# Mutating an antibody against a threonyl-tRNA synthetase editing domain

The target is a threonyl-tRNA synthetase editing domain-containing protein from the TACK group.

Target sequence, whose residues carry no prefix: MRILLIHAEKFWWKVTKPVRIPIRDEITSENSEGEFENVLVAFTCVEADDEENFEEKCMKAVESIIEVSSRIGVKSVIIYPYAHLSNKLGGLETTIKILRIITTILSEKGLKVKQSPFGYYKEFILHCKGHPLSESLRVI

Starting antibody Fv, with heavy (H:) and light (L:) chains each numbered sequentially: VH: EVKLLESGGGLVQPGGSQKLSCAASGFIFSLSFMSWVRQAPGKGLEWIGEIDTDNSDINYTPSLKDKFIISRDNAKNTLYLQMSKVRSEDTALYYCARLGPHLGLYWGQGTTLTVSS VL: DIVMTQAAFSNPVTLGTSASISCRSSKSIVLSYGGNYLYWYLQKPGQSPQLLIYQASNRASGVPDRFSSSGSGTDFTLRISRVEAEDVGVYYCAQNNRYSTTFGGGTKLEIK

Predicted complex (target, then binder):
């Protein structure tokens, strides 16, 4: 699993079209568009190896996100599906499951968490803050 | 909740034309694939076709391709089925259906077309 | 062109016992991503069809866990472990290749 963590001054997305794949997240007016300020964006790529021991992989992802969240002083997190970080992509059902588990655990630990929907083309605008901790890659 | 309400059925003479409508609510229509399915009296389900999120890509059952035109109006949240040169074998209950994110079908109540001379 | 074949009737079942409904495809169905997918629908008397099983083994929301589906290649089975009166109806299998759907002929489930 690869997670690119970006501390954003501003982050916005809008769903434009479904990807022609056999399974996607449900889309609602609540998750088709989002706008956020001073947020930690987790660009998340689930990989083929993540299915085995996925519970441990999810916990390591949560721990990595919380570590960065604590260091930058931000409790708002966006889980953003982002397949372009790897050429060894996980299965579609496994990806949806892992992203939901990470989102749920982070919320239970007191973070304000929003997941961008999987399986859609999206526009996005990202303003990275550009301080020494504003970008990091976690390979899990 | 997903709601699909078909209309425009009724009695039509052989060789006539008819346009069915499906009013959609409870989901983002413009981001959903949609389908028409029919069921003749006492018969099984027959897939007519499916339309992408706009009018650019439409797939039909090959034997029905010359008879039916599927279209949509995203501004009105409405799916259409245009029928031409109807015959008695086109007598059926016509269902509007939404394809879910797993491509399973979620169905309306249907509207009955009766072709009678 | 893919053909989905079902028997028109199941054997009548006693309430609380198990029932099985078979579906056969004319071509092998790949149940992984990128292939054809298997679906099960129930049409209760006087009602619209409802989705029971999507993508071979996943229960739709609100479907009881006594419904399950198994099989691979060309042979698929819907199993109902404890049949209830509300399970009466016609069961359709279908395949979807991301562009089209093909239905089986339907199997009527009857209670003794």

Every gain, loss and tie reported here is a computational estimate rather than a measurement, as is every structure.

## H:F33I + L:N58D

Q: How does the starting design respond to H:F33I in CDR-H1 and L:N58D in CDR-L2?

A: It ranks far worse, so the start remains the running best. The H:F33 ring lies against P18 and R20, while L:N58 has no lasting contact with the target. The mutant cannot be placed reliably, which leaves no new contacts to compare and no way to divide the blame.

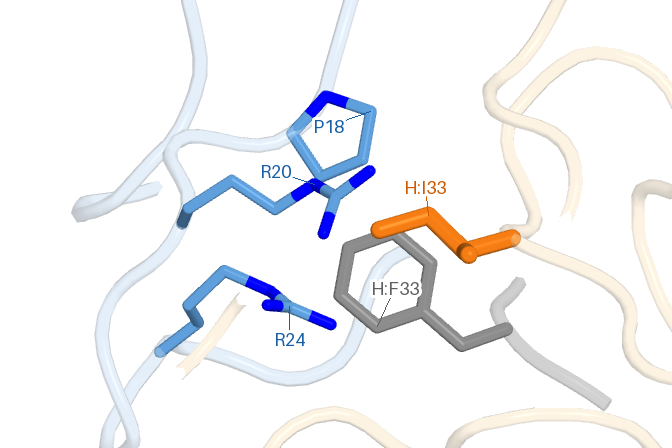
H:F33I beside P18, R20 and R24, with the old side chain gray, the new one orange and target residues blue. Here and below, any dashes link polar atoms that lie close in one sampled model; the text goes by what most predictions agree on, which may be fewer bonds.

## H:P101Y + L:Y99W

Q: What do the larger rings of H:P101Y in CDR-H3 and L:Y99W in CDR-L3 do?

A: The design scores level with the running best and is set aside. H:Y101 keeps proline's backbone hydrogen bond with R24 and trades contact with D25 for I23. L:W99 only grazes R20, where the tyrosine rests against it, and the H:R98 salt bridge to E26 disappears. Gains and losses may cancel.

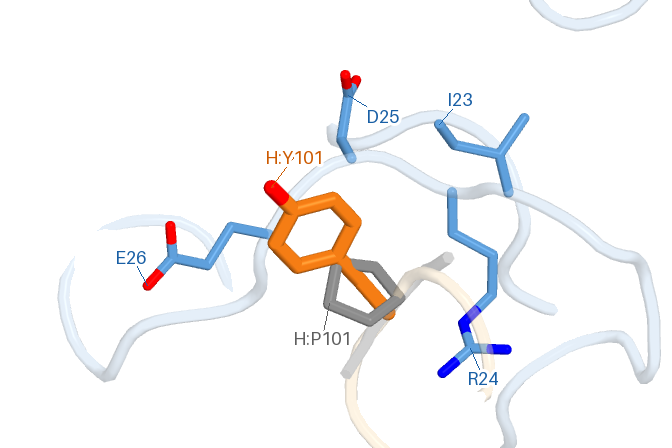
H:P101Y with target residues I23, R24, D25 and E26.

## H:L31M + L:Y37F

Q: How does H:L31M in CDR-H1 fare alongside L:Y37F in CDR-L1?

A: The pair comes out behind in the prediction and is dropped. H:M31 retains leucine's contact with V15 and reaches T16. L:F37 still meets P22 without the tyrosine hydroxyl, and H:D52 gains a salt bridge to K17. These contacts do not explain the decline.

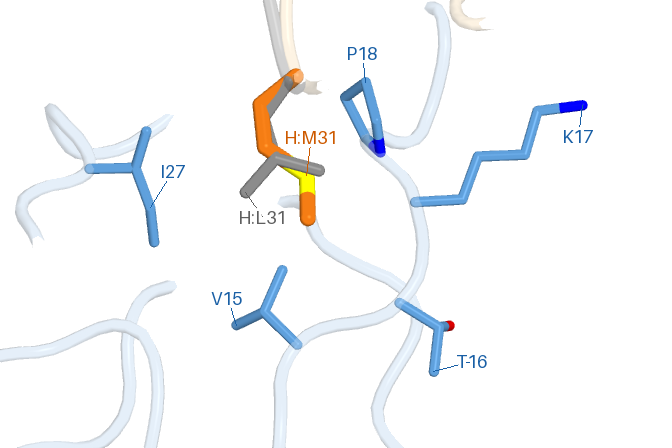
H:L31M near target residues V15, T16, K17 and P18.

## L:L31S

Q: What follows when L:L31S puts a small polar residue into CDR-L1?

A: The design is superior by the score and becomes the running best. Neither leucine nor serine touches the target consistently. Elsewhere, H:D52 forms a salt bridge with K17, and L:Y99 loses contact with R20. The benefit is probably indirect, perhaps through the way the loop settles. The same bridge appears in the unsuccessful previous design, so it does not guarantee a gain.

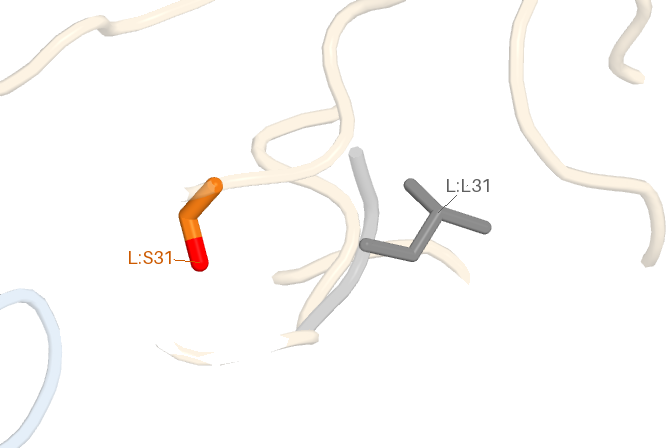
L:L31S with the old binder overlaid on the new pose and no target residue near enough to draw.

## H:L103F

Q: With L:L31S in place, what does H:L103F do in CDR-H3?

A: It leaves the ranking about where it is and is not adopted. Leucine touches only P22, whereas phenylalanine spreads across R20, I21 and P22, and the H:G100 backbone gains a hydrogen bond to R24. However, L:R98 loses contact with I21, which may offset the added packing.

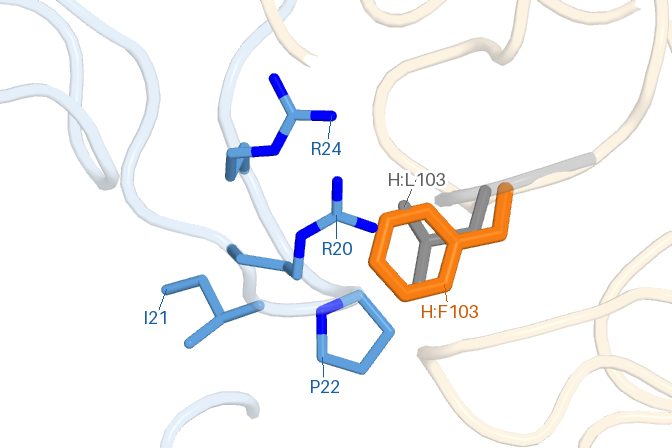
H:L103F with target residues R20, I21, P22 and R24.

## H:F33I

Q: How does the running best take H:F33I as a single mutation?

A: It becomes less likely to bind, by the model, so H:F33 stays. Isoleucine still touches P18 and R20, but a flat aromatic ring plausibly fits proline and arginine better than a branched chain does. This suggests that H:F33I contributes to the first design's fall, although the backgrounds differ.

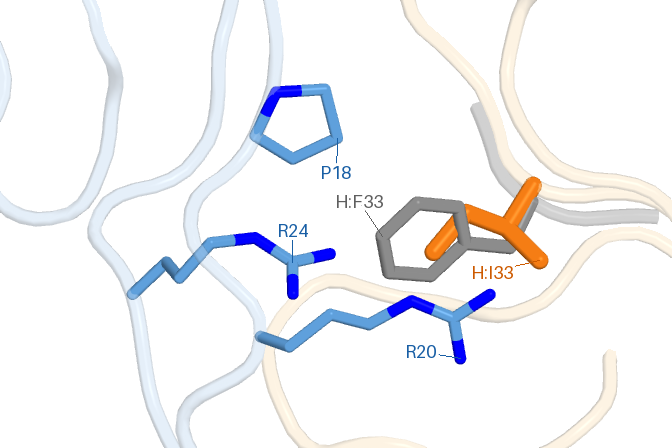
H:F33I near target residues P18, R20 and R24.

## L:Y37L + L:R98G

Q: What happens when L:Y37L + L:R98G shrinks side chains in CDR-L1 and CDR-L3?

A: The design comes out ahead in the prediction, and both mutations join the running best. L:L37 keeps tyrosine's contact with P22. L:G98 preserves the hydrogen bond from its backbone to R20, while giving up arginine's additional bond to the R20 backbone and its contact with I21. H:P101 picks up contact with D25.

Removing a bulky positive residue near the target's R20 may ease crowding or repulsion, but neither mutation can be credited separately.

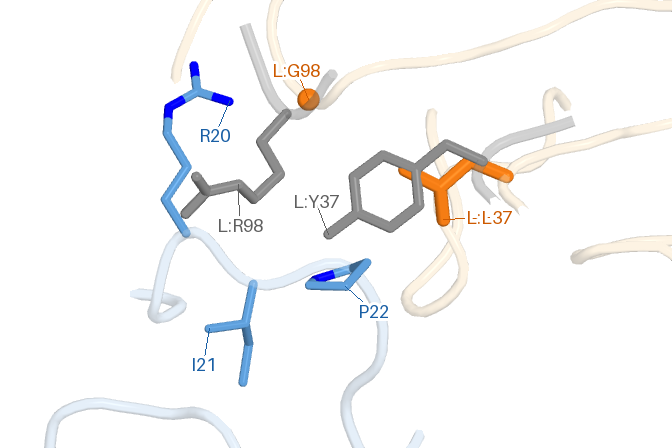
L:Y37L + L:R98G with target residues R20, I21 and P22.

## H:H102L + L:Y33P

Q: Where do H:H102L in CDR-H3 and L:Y33P in CDR-L1 leave the design?

A: It roughly ties with the running best, which is retained. Histidine only brushes P22, while H:L102 settles against I23. L:Y33 covers I21, P22 and the helix residue L92, but proline reaches only L92. New hydrophobic contact in one loop may compensate for the loss in the other.

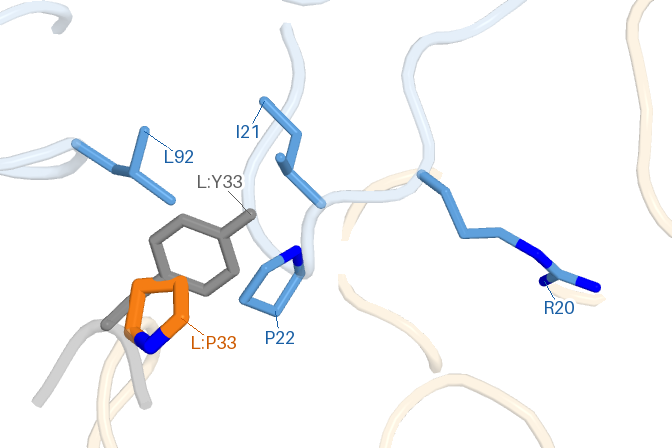
L:Y33P with target residues R20, I21, P22 and L92.

## L:Y33D + L:G98P

Q: What is the effect of the acid and the rigid ring in L:Y33D + L:G98P?

A: The prediction is essentially unchanged, and neither mutation is kept. L:D33 stays against L92 but lets go of I21 and P22. L:P98 lacks glycine's backbone hydrogen bond to R20. The contacts do not show why these losses are tolerated.

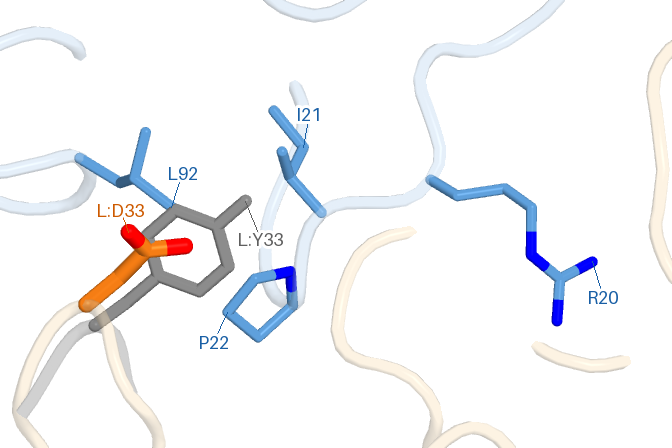
L:Y33D near target residues R20, I21, P22 and L92.

## H:L103F

Q: How does H:L103F fare now that the running best includes L:Y37L + L:R98G?

A: It ranks better and is carried forward. As before, the ring extends leucine's contact with P22 to R20 and I21, though here H:P101 slips away from D25.

The earlier tie and this gain differ in background only by the light-chain pair, so the value of H:F103 appears to depend on it. The smaller residues may leave room for the ring, and there is no longer an L:R98 contact with I21 to sacrifice.

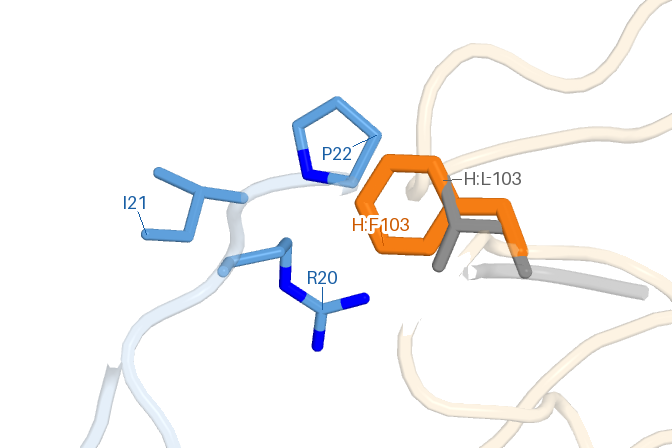
H:L103F beside target residues R20, I21 and P22.

## L:Y99K

Q: What comes of exchanging a ring for a positive charge through L:Y99K?

A: The design scores on a par with the running best, and tyrosine stays. L:Y99 leans on R20, whereas lysine finds no regular partner on the target. That tyrosine contact therefore seems to contribute little.

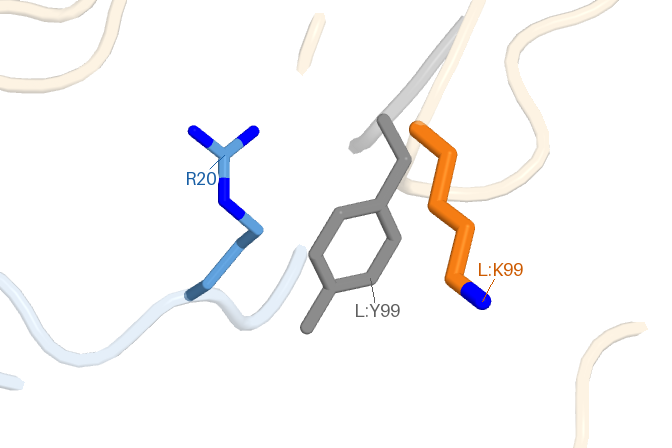
L:Y99K with target residue R20.

## L:Y33R + L:G98V

Q: How does L:Y33R + L:G98V compare with the running best?

A: It is inferior by the score and is discarded. L:R33 keeps tyrosine's contact with L92 but loses P22. L:V98 retains the backbone hydrogen bond to R20 and also presses against that residue.

Losing P22 is an incomplete explanation, since the designs with L:P33 and L:D33 lose it too and still tie. Positive charge near R20 or valine's branching could be responsible, but the pair does not separate them.

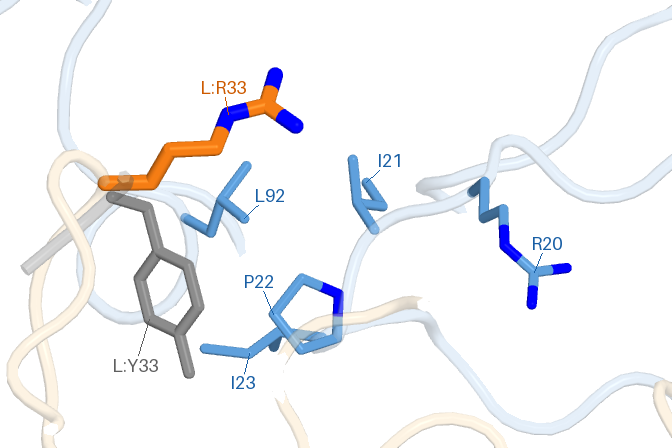
L:Y33R among target residues R20, I21, P22, I23 and L92.

## H:P101N

Q: What does the polar, more flexible residue of H:P101N bring to CDR-H3?

A: The ranking hardly moves, so proline remains. H:P101 sits against R24 and E26. Asparagine keeps only the R24 contact, adding hydrogen bonds to that residue's backbone, while the H:R98 salt bridge to E26 is lost. One polar interaction may simply replace another.

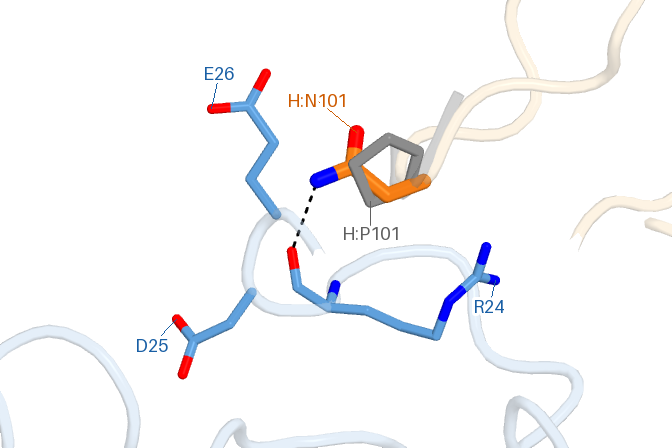
H:P101N with target residues R24, D25 and E26.

## H:L31K + L:Y99D

Q: How do the opposite charges of H:L31K + L:Y99D affect the design?

A: It scores below the running best, and both mutations are left out. H:K31 keeps the V15 contact, reaches T16 and hydrogen-bonds to its backbone. L:D99 loses tyrosine's contact with R20 and forms no salt bridge in return, while H:P101 regains D25.

Because L:Y99K also loses R20 without penalty, the cost may lie in the acid itself or in placing lysine beside hydrophobic V15.

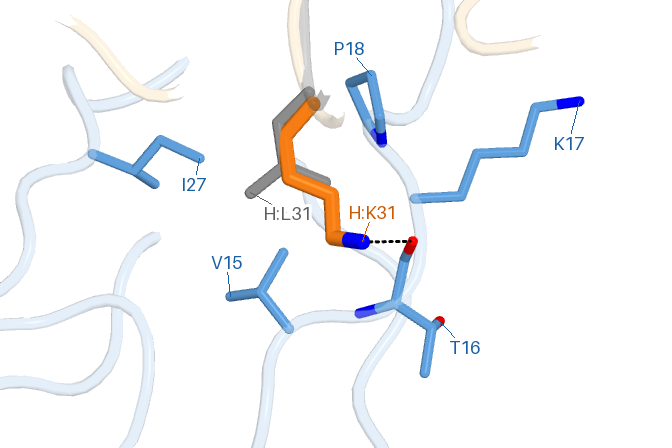
H:L31K near target residues V15, T16, K17 and P18.

## The final design and what the target wants

The overall best is H:L103F + L:L31S + L:Y37L + L:R98G. It ranks far better than the start, and its interface is predicted with confidence.

Final sequence: VH: EVKLLESGGGLVQPGGSQKLSCAASGFIFSLSFMSWVRQAPGKGLEWIGEIDTDNSDINYTPSLKDKFIISRDNAKNTLYLQMSKVRSEDTALYYCARLGPHFGLYWGQGTTLTVSS VL: DIVMTQAAFSNPVTLGTSASISCRSSKSIVSSYGGNLLYWYLQKPGQSPQLLIYQASNRASGVPDRFSSSGSGTDFTLRISRVEAEDVGVYYCAQNNGYSTTFGGGTKLEIK

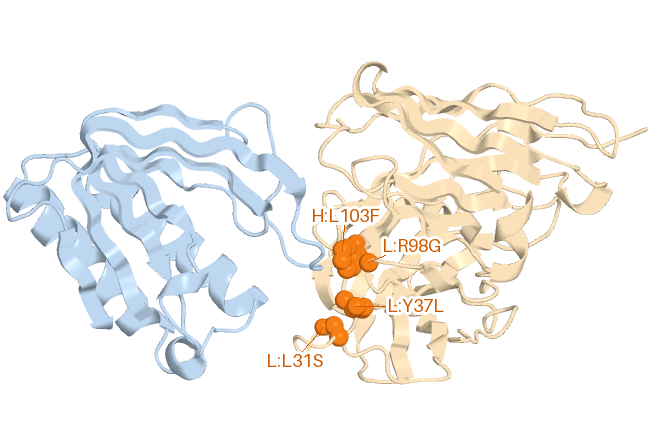
The whole final complex, with the target pale blue, the binder pale orange and the mutated side chains as orange spheres.

The predictions favor a binder that surrounds the target's strand from V15 to P18 and the loop that follows it. Aromatic rings suit H:33, against P18 and R20, and H:103, across R20, I21 and P22. The latter is favored when accompanied by the smaller L:L37 and L:G98. Serine is preferred to leucine at L:31, despite making no direct contact.

Complementary charges line the modelled interface: H:E50 pairs with R20, H:D52 with K17 and R20, and H:R98 with E26. H:I28 meets T28, H:L31 covers V15, H:T53 touches P18, and L:Q55 hydrogen-bonds to the P22 backbone. Of these, only H:L31 is varied, so the importance of the others is inferred from structure. L:33, L:99 and H:101 each accept some substitutions with little net effect.

The predictions argue against replacing the H:F33 ring with isoleucine. Less certainly, because these mutations appear only in pairs, they disfavor methionine or lysine at H:31, arginine at L:33, phenylalanine at L:37, valine at L:98, and aspartate at L:58 or L:99. Extra contacts alone do not reliably improve a design, so each side chain is best chosen together with its neighbors.